Side-chain replacements in a minibinder against a Macrococcus DUF771 domain-containing protein

A tyrosine on one helix of the target, a DUF771 domain-containing protein from Macrococcus, lay at the centre of the site, offering an aromatic ring for packing and a hydroxyl for hydrogen bonding. The binder was a helical protein of 66 residues. All structures were computed, and every effect on binding came from calculation rather than experiment.

Target sequence: MQTLQAQIQIPPEFVLISKVEYEELLNNTLDGKFLSLKEVAEHIGCSTAYLKNEILYHPRYKEEIEKWCHFPTSSGDHYRFHAKSLYQFLDRESVKLFLKKKY

Starting binder sequence: SLEEKKEIEKYEKLFDKYLEQIKKGDIEAIEKFQDLMYAFLEKDFGPAGDKILEKYKERFEKILSQ

Modelled complex:
């Protein structure tokens, strides 16, 4: 296998960053973001029924989730998830959630 | 709506029925109750429905922990 060396100029409207820095910037775009029930279900890859039954109303998780998720109380009200808190929760609980999805 | 409330009442009667069967040791009623929870959630009765589900889920968990 041979390698080629070339000089590439970076146009002034572009910057060169590592993959790690790029992923950190994507994560920081979550500041102040809120997600809907359907957006969370789509992100996880499950139905909204599964999300409610296995995660939101699970006795282990309900008390914590209420701290950063608005549960609707009336017609016309909707679920709202603080995106950063949700992703931190999912990252922490991913192993347990994965095993539960397997059956 | 009135039609929606009547449908919710039909689900509540089934929830109550299966919980009583589970209390009496009917193991098959456990799966039927779990299937009913998902069917109810798929109907999407809104916040009032979600609160009803939460109530029955708490009762179910208490019965199983006995």
């Amino acid at each position: 296998m041979q390698t080629l060396q070339a000089q590439i100029q970076i146009p002034p409207e572009f910057v060169l960053i590592s993959k790690v820095e790029y992923e950190e910037l994507l994560n920081n775009t979550l500041d102040g973001k809120f997600l809907s029930l359907k957006e969370v279900a789509e992100h996880i890859g499950c139905s909204t029924a599964y999300l409610k039954n296995e995660i939101l109303y699970h006795p282990r998780y309900k008390e914590e989730i209420e701290k950063w998720c608005h549960f609707p109380t009336s017609s016309g009200d909707h679920y709202r998830f603080h995106a950063k808190s949700l992703y931190q929760f999912l990252d922490r609980e991913s192993v347990k959630l994965f095993l539960k999805k397997k059956y | 709506s009135l039609e929606e409330k009547k449908e919710i009442e039909k689900y509540e009667k089934l929830f109550d029925k299966y919980l009583e069967q589970i209390k009496k040791g009917d193991i098959e009623a456990i799966e039927k109750f779990q299937d009913l929870m998902y069917a109810f959630l798929e109907k999407d009765f809104g916040p009032a429905g979600d609160k009803i589900l939460e109530k029955y889920k708490e009762r179910f968990e208490k019965i199983l922990s006995q």

In the starting model, the binder's third helix ran past this tyrosine, Tyr57, while its second helix lay against the target's Ala49, Tyr50, Lys52, Asn53 and Glu54. Each variant was made from, and compared with, the best design up to that point, called the parent sequence.

Variant 1. Relative to the parent sequence, E54Q was predicted to make a far poorer binder. The binder's Glu54, on helix 3, had packed against the target's Tyr57 and formed a salt bridge with its Lys62. Glutamine has nearly the same shape but no charge, so the salt bridge may have mattered in this background. The variant could not be placed reliably on the target and was discarded.

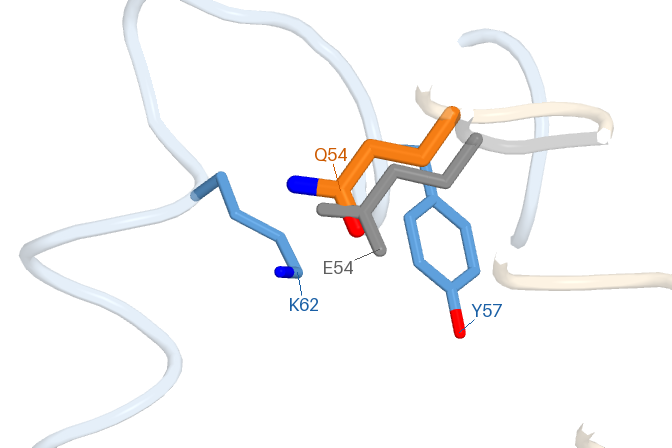
E54Q beside the target's Tyr57 and Lys62, with the old side chain in gray, the new one in orange and target residues in blue. The close-ups each come from a single predicted structure, whose polar contacts are dashed; the discussion ignores those that don't recur across predictions.

Variant 2. The predicted affinity conferred by P47K trailed far behind that of the parent sequence. Pro47, at the start of binder helix 3, had rested against the target loop formed by Pro72, Thr73 and Ser74. Proline is compact and rigid and suits the first turn of a helix, whereas a long, charged lysine may have fitted poorly against this loop. No dependable complex emerged, and Pro47 was retained.

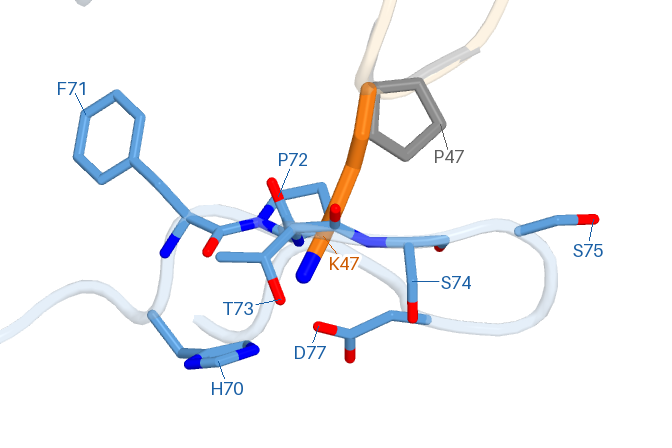
P47K, superimposed on the parent's pose, beside the target loop that includes Pro72, Thr73 and Ser74.

Variant 3. The I30A variant's modelled binding outperformed that of the parent sequence. Ile30, on binder helix 2, had made no consistent contact with the target, whereas Ala30 packed against the target's Tyr103. The binder's Leu53 also came into contact with the target's Tyr57. The smaller side chain may have allowed the surfaces to settle closer together. This variant became the parent.

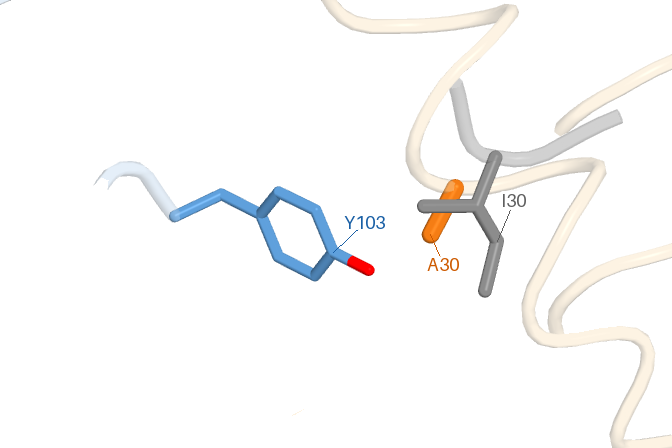
I30A and the target's Tyr103.

Variant 4. Relative to the parent sequence, A30I, D35E, L53I and F60Y together gave a roughly equivalent predicted binder. On helix 2, the restored Ile30 lost contact with the target's Tyr103, and position 35 stayed off the interface. On helix 3, Tyr60 lacked the packing against Tyr103 that Phe60 had shown, and Ile53 only grazed the target's Asn53, where leucine had packed on its Tyr57. These losses did not explain the unchanged outcome, which suggested that the benefit of Ala30 might depend on context. The parent was kept.

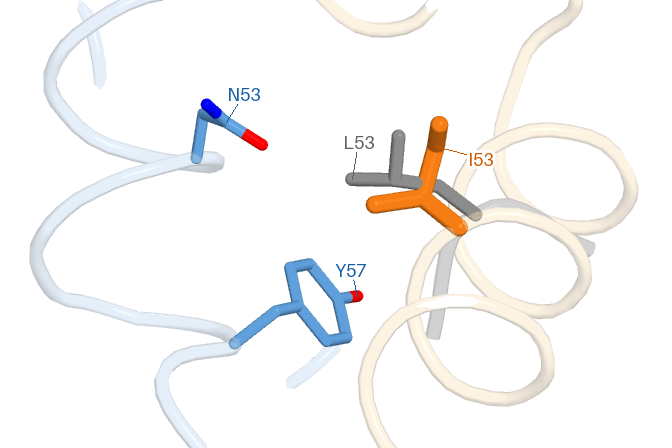
L53I near the target's Asn53 and Tyr57.

Variant 5. The computed affinity conferred by P47W, L53P, E61V and L64V fell far below that of the parent sequence. All lay on binder helix 3, where Pro47 had met the target's Pro72 loop, Leu53 its Tyr57 and Glu61 its Pro59, while Leu64 had brushed its Tyr103. Tryptophan could have crowded the loop, and a mid-helix proline could have disrupted the backbone. The binding mode became uncertain, no single replacement could be blamed, and the set was dropped.

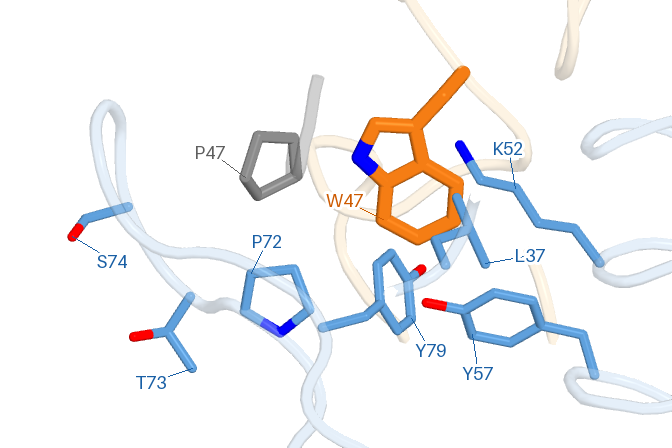
P47W, superimposed on the parent's pose, among target residues including Pro72, Thr73, Ser74 and Tyr79.

Variant 6. The L53A variant's predicted binding surpassed that of the parent sequence. Alanine still packed against the target's Tyr57, as leucine had. Further along helix 3, the binder's Lys57 and Glu61 both gained contact with the target's His58, although Lys57 lost its hydrogen bond to the side chain of the target's Asn53. A methyl group apparently sufficed beside the tyrosine ring and may have let the helix lie closer than leucine or isoleucine allowed. L53A was carried forward.

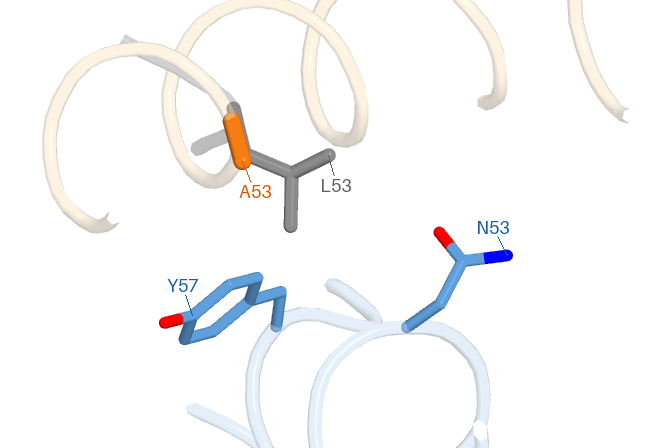
L53A near the target's Asn53 and Tyr57.

Variant 7. Relative to the parent sequence, E31R, L41I, K57Q and F60L were predicted to make a much weaker binder. Leu41, on binder helix 2, had packed against the target's Ala49, Lys52 and Asn53. The binder's Lys57 had hydrogen-bonded to the backbone of that asparagine and lain along the target's Tyr57 and His58. Glu31 and Phe60 had made little or no contact, so altered branching at position 41 and the loss of lysine at 57 were the likelier causes, though neither was isolated. The variant found no well-defined position on the target and was not kept.

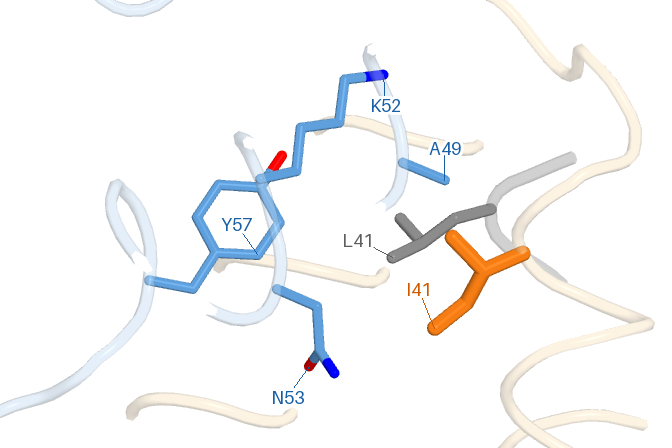
L41I, superimposed on the parent's pose, with the target's Ala49, Lys52, Asn53 and Tyr57.

Variant 8. The affinity expected from Q34E, Y38L, L41T and P47G lagged far behind that of the parent sequence. The binder's Tyr38 had covered the target's Ala49, Tyr50 and Asn53 and hydrogen-bonded to its Glu54, while Gln34 had only skimmed this helix. Leucine removed the ring and hydroxyl of Tyr38, threonine shrank the nonpolar surface of neighbouring Leu41, and glycine removed the ring that Pro47 had set against the target loop. The combined loss of packing plausibly explained why no credible complex was obtained. The parent was unchanged.

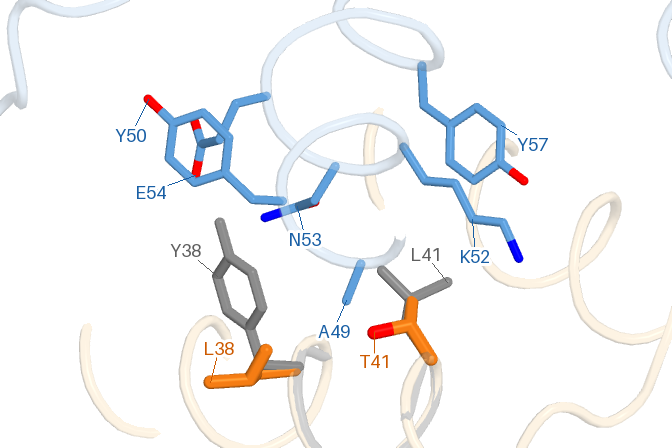
Y38L and L41T, superimposed on the parent's pose, facing the target's Ala49, Tyr50, Lys52, Asn53 and Glu54.

Variant 9. The E54Q variant's modelled binding, now in the background of Ala30 and Ala53, greatly underperformed that of the parent sequence. The binder's Glu54 had packed against the target's Tyr57 and Lys62 and paired with the lysine's charge, while also lying near the target's like-charged Glu66. Any relief of that repulsion seemed insufficient here to offset the lost salt bridge. The placement was again unreliable, and glutamate was retained.

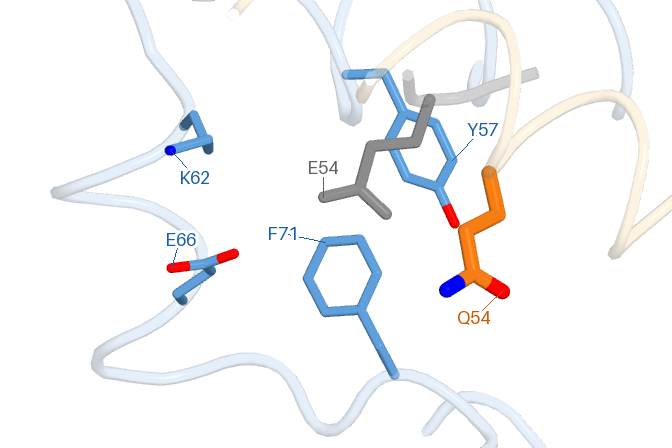
E54Q with the target's Tyr57, Lys62, Glu66 and Phe71.

Variant 10. Relative to the parent sequence, P47V, D50H, K57R and F60K made a far poorer binder in the prediction. The binder's Asp50 had formed a salt bridge with the target's Lys52 and a hydrogen bond with its Tyr79, and histidine could not supply the same negative charge. The loop contact of Pro47 and the backbone hydrogen bond of Lys57 were put at risk at the same time, whereas Phe60 had lacked a stable contact. With no trustworthy model of the complex, the effects could not be separated, and the set was rejected.

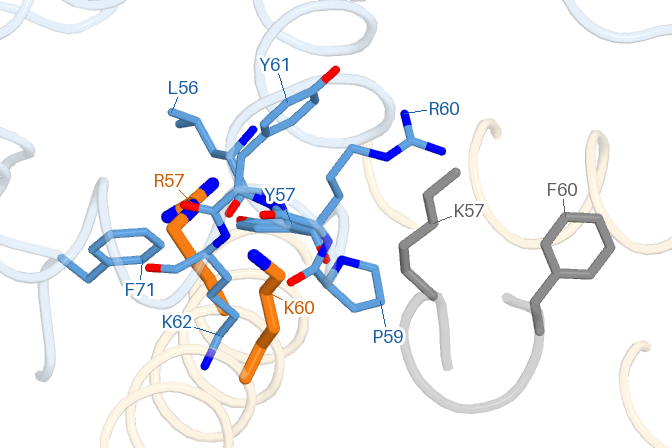
K57R and F60K, superimposed on the parent's pose, near target residues including Tyr57, Pro59 and Lys62.

Variant 11. The predicted affinity conferred by L2K, I27P, Q34D and E54Q exceeded that of the parent sequence. Binder positions 2, on helix 1, and 27, in a loop, stayed away from the target. Where Gln34 had made only glancing contact, Asp34 formed a salt bridge with the target's Lys101, hydrogen-bonded to its Asn53 and packed on its Tyr103, despite lying near its acidic Glu54. The binder's Gln54 kept the packing on the target's Tyr57 and Lys62, exchanged the salt bridge for a hydrogen bond to that lysine, and reached the target's Phe71. Since E54Q alone had twice been strongly disfavoured, its effect appeared to depend on the accompanying changes. Asp34 may have supplied a compensating anchor, but it was never tested alone. All four replacements were carried forward.

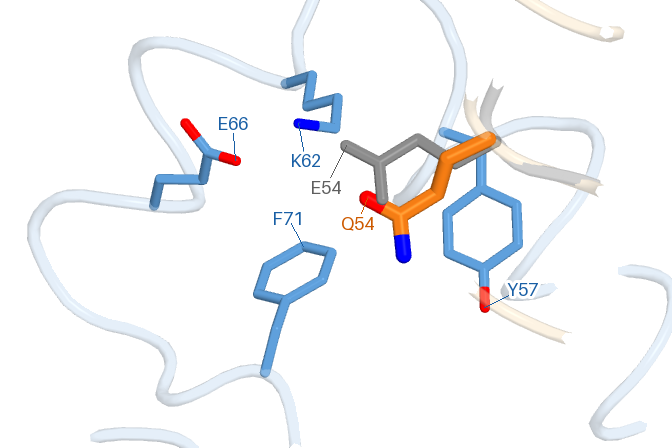
E54Q among the target's Tyr57, Lys62, Glu66 and Phe71.

Variant 12. The computed binding of the variant carrying D34S, D44L, Q54T and E58Y fell far short of that of the parent sequence. Serine could not reproduce the salt bridge from the binder's Asp34 to the target's Lys101, and threonine was probably too short to span the target's Tyr57, Lys62 and Phe71 as Gln54 had. The binder's Asp44, in a loop, and Glu58, on helix 3, had lain only at the fringe, by the target's Lys52 and Pro59 respectively. No convincing complex was found, the cause remained unassigned, and the parent stood.

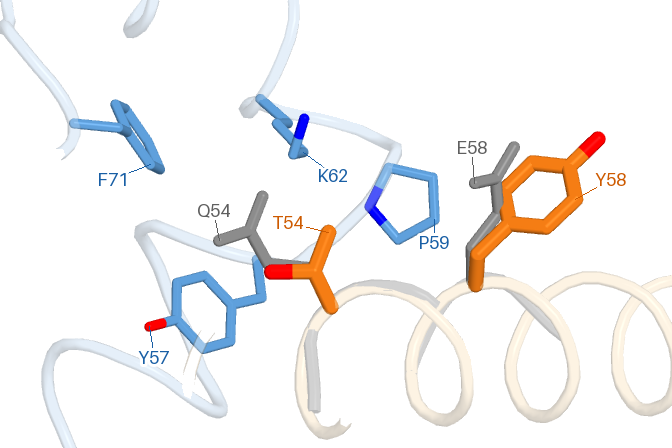
Q54T and E58Y, superimposed on the parent's pose, with the target's Tyr57, Pro59, Lys62 and Phe71.

Variant 13. Relative to the parent sequence, D50E was predicted to make a much poorer binder. The binder's Asp50 had paired with the target's Lys52, hydrogen-bonded to its Tyr57 and Tyr79, and packed against Tyr57. Glutamate preserved the charge but added a methylene group, and the variant no longer docked reliably. This polar pocket therefore seemed to require a carboxylate at a particular distance from the helix. Asp50 was retained.

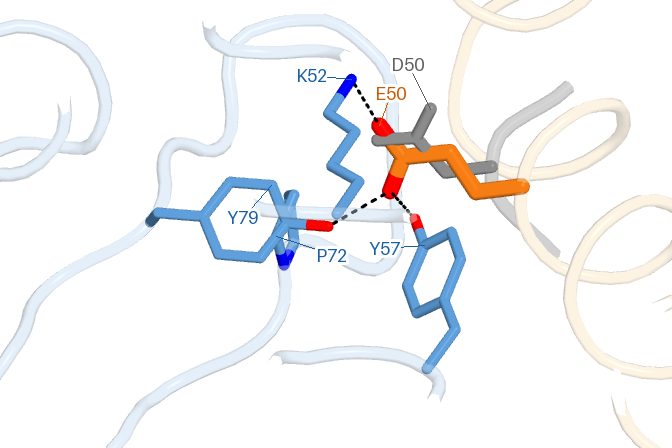
D50E with the target's Lys52, Tyr57, Pro72 and Tyr79.

Variant 14. The modelled affinity conferred by K57H trailed that of the parent sequence. Like the binder's Lys57 in this parent, histidine hydrogen-bonded to both the backbone and the side chain of the target's Asn53 and packed on its Tyr57. However, it no longer packed against Asn53 or the target's His58, and the binder's Glu61 also lost His58. Hydrogen bonding alone thus seemed insufficient, with the length and perhaps the charge of lysine also contributing. Lysine was kept.

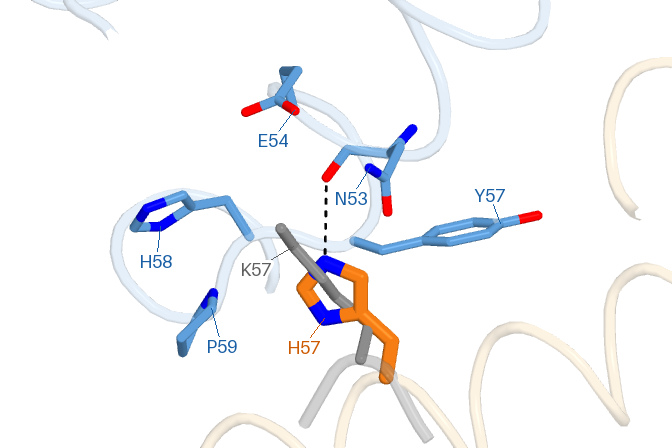
K57H near the target's Asn53, Tyr57 and His58.

Variant 15. The Y38F variant's predicted binding underperformed that of the parent sequence. Phenylalanine still packed against the target's Ala49, Tyr50 and Asn53, but lost the hydrogen bond and packing with its Glu54. The binder's Asp34 gained a hydrogen bond to the target's Tyr103, which apparently did not compensate. Because only a hydroxyl had been removed, the result pointed to that group as a useful partner for the target's carboxylate. Tyr38 was retained.

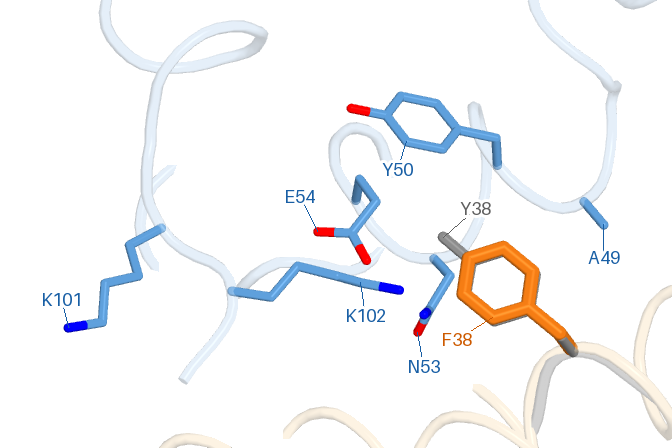
Y38F facing the target's Ala49, Tyr50, Asn53 and Glu54.

Variant 16. Relative to the parent sequence, K57D gave a far weaker predicted binder, with no reliable placement on the target. Aspartate could neither donate the hydrogen bonds that the binder's Lys57 had made to the target's Asn53 nor match its reach along the target's Tyr57 and His58. It also brought negative charge near the target's Glu54. The loss was larger than with histidine, consistent with a need for both a donor and a long side chain. The replacement was discarded.

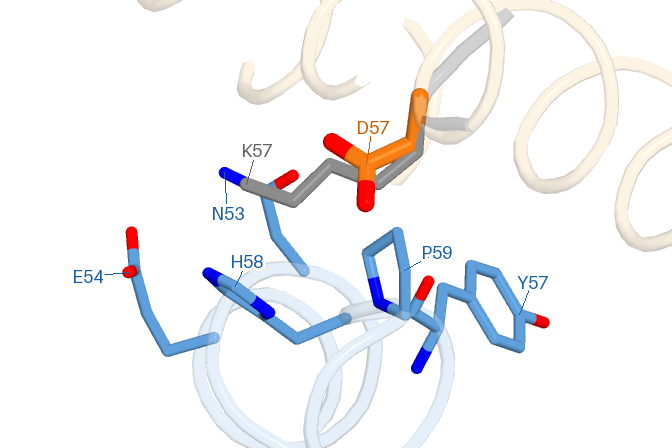
K57D, superimposed on the parent's pose, with the target's Asn53, Glu54, Tyr57 and His58.

The best design overall was variant 11, which differed from the start by L2K, I27P, I30A, Q34D, L53A and E54Q. Its interface was modelled with confidence, and it was predicted to bind far better than the starting design.

Final binder sequence: SKEEKKEIEKYEKLFDKYLEQIKKGDPEAAEKFDDLMYAFLEKDFGPAGDKIAQKYKERFEKILSQ

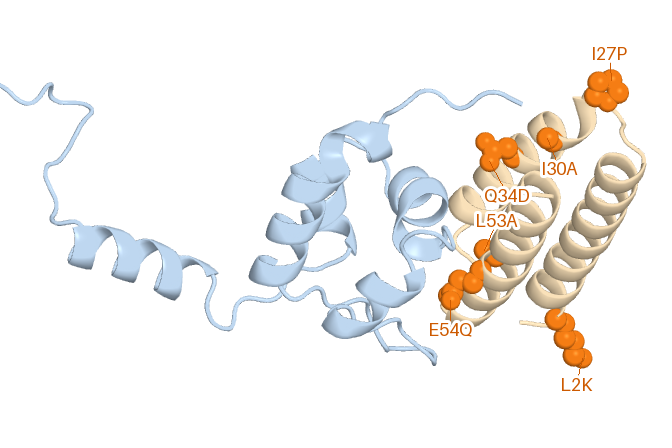
The final complex, with the target in pale blue, the binder in pale orange and side chains that differ from the start as orange spheres.

The predictions favoured a binder that surrounded the target's Tyr57 with closely fitted side chains from helix 3. These were a short carboxylate at position 50 for the target's Lys52 and Tyr79, alanine at 53 against the ring, and lysine at 57 to hydrogen-bond with the target's Asn53 and reach its His58. Position 54 suited a long polar residue facing the target's Lys62, with glutamine accepted only alongside the other changes of variant 11. Proline at 47 met the target's Pro72 loop, and no variant replacing it held up.

On helix 2, the models favoured tyrosine at 38, with its hydroxyl directed at the target's Glu54, and a small residue at 30 beside the target's Tyr103. Leu41 and Asp34 also carried the interface, the latter pairing with the target's Lys101, although neither was varied alone. The predictions argued against lysine at 47, a longer acid at 50, histidine or aspartate at 57, loss of the hydroxyl at 38, and neutralising position 54 in isolation.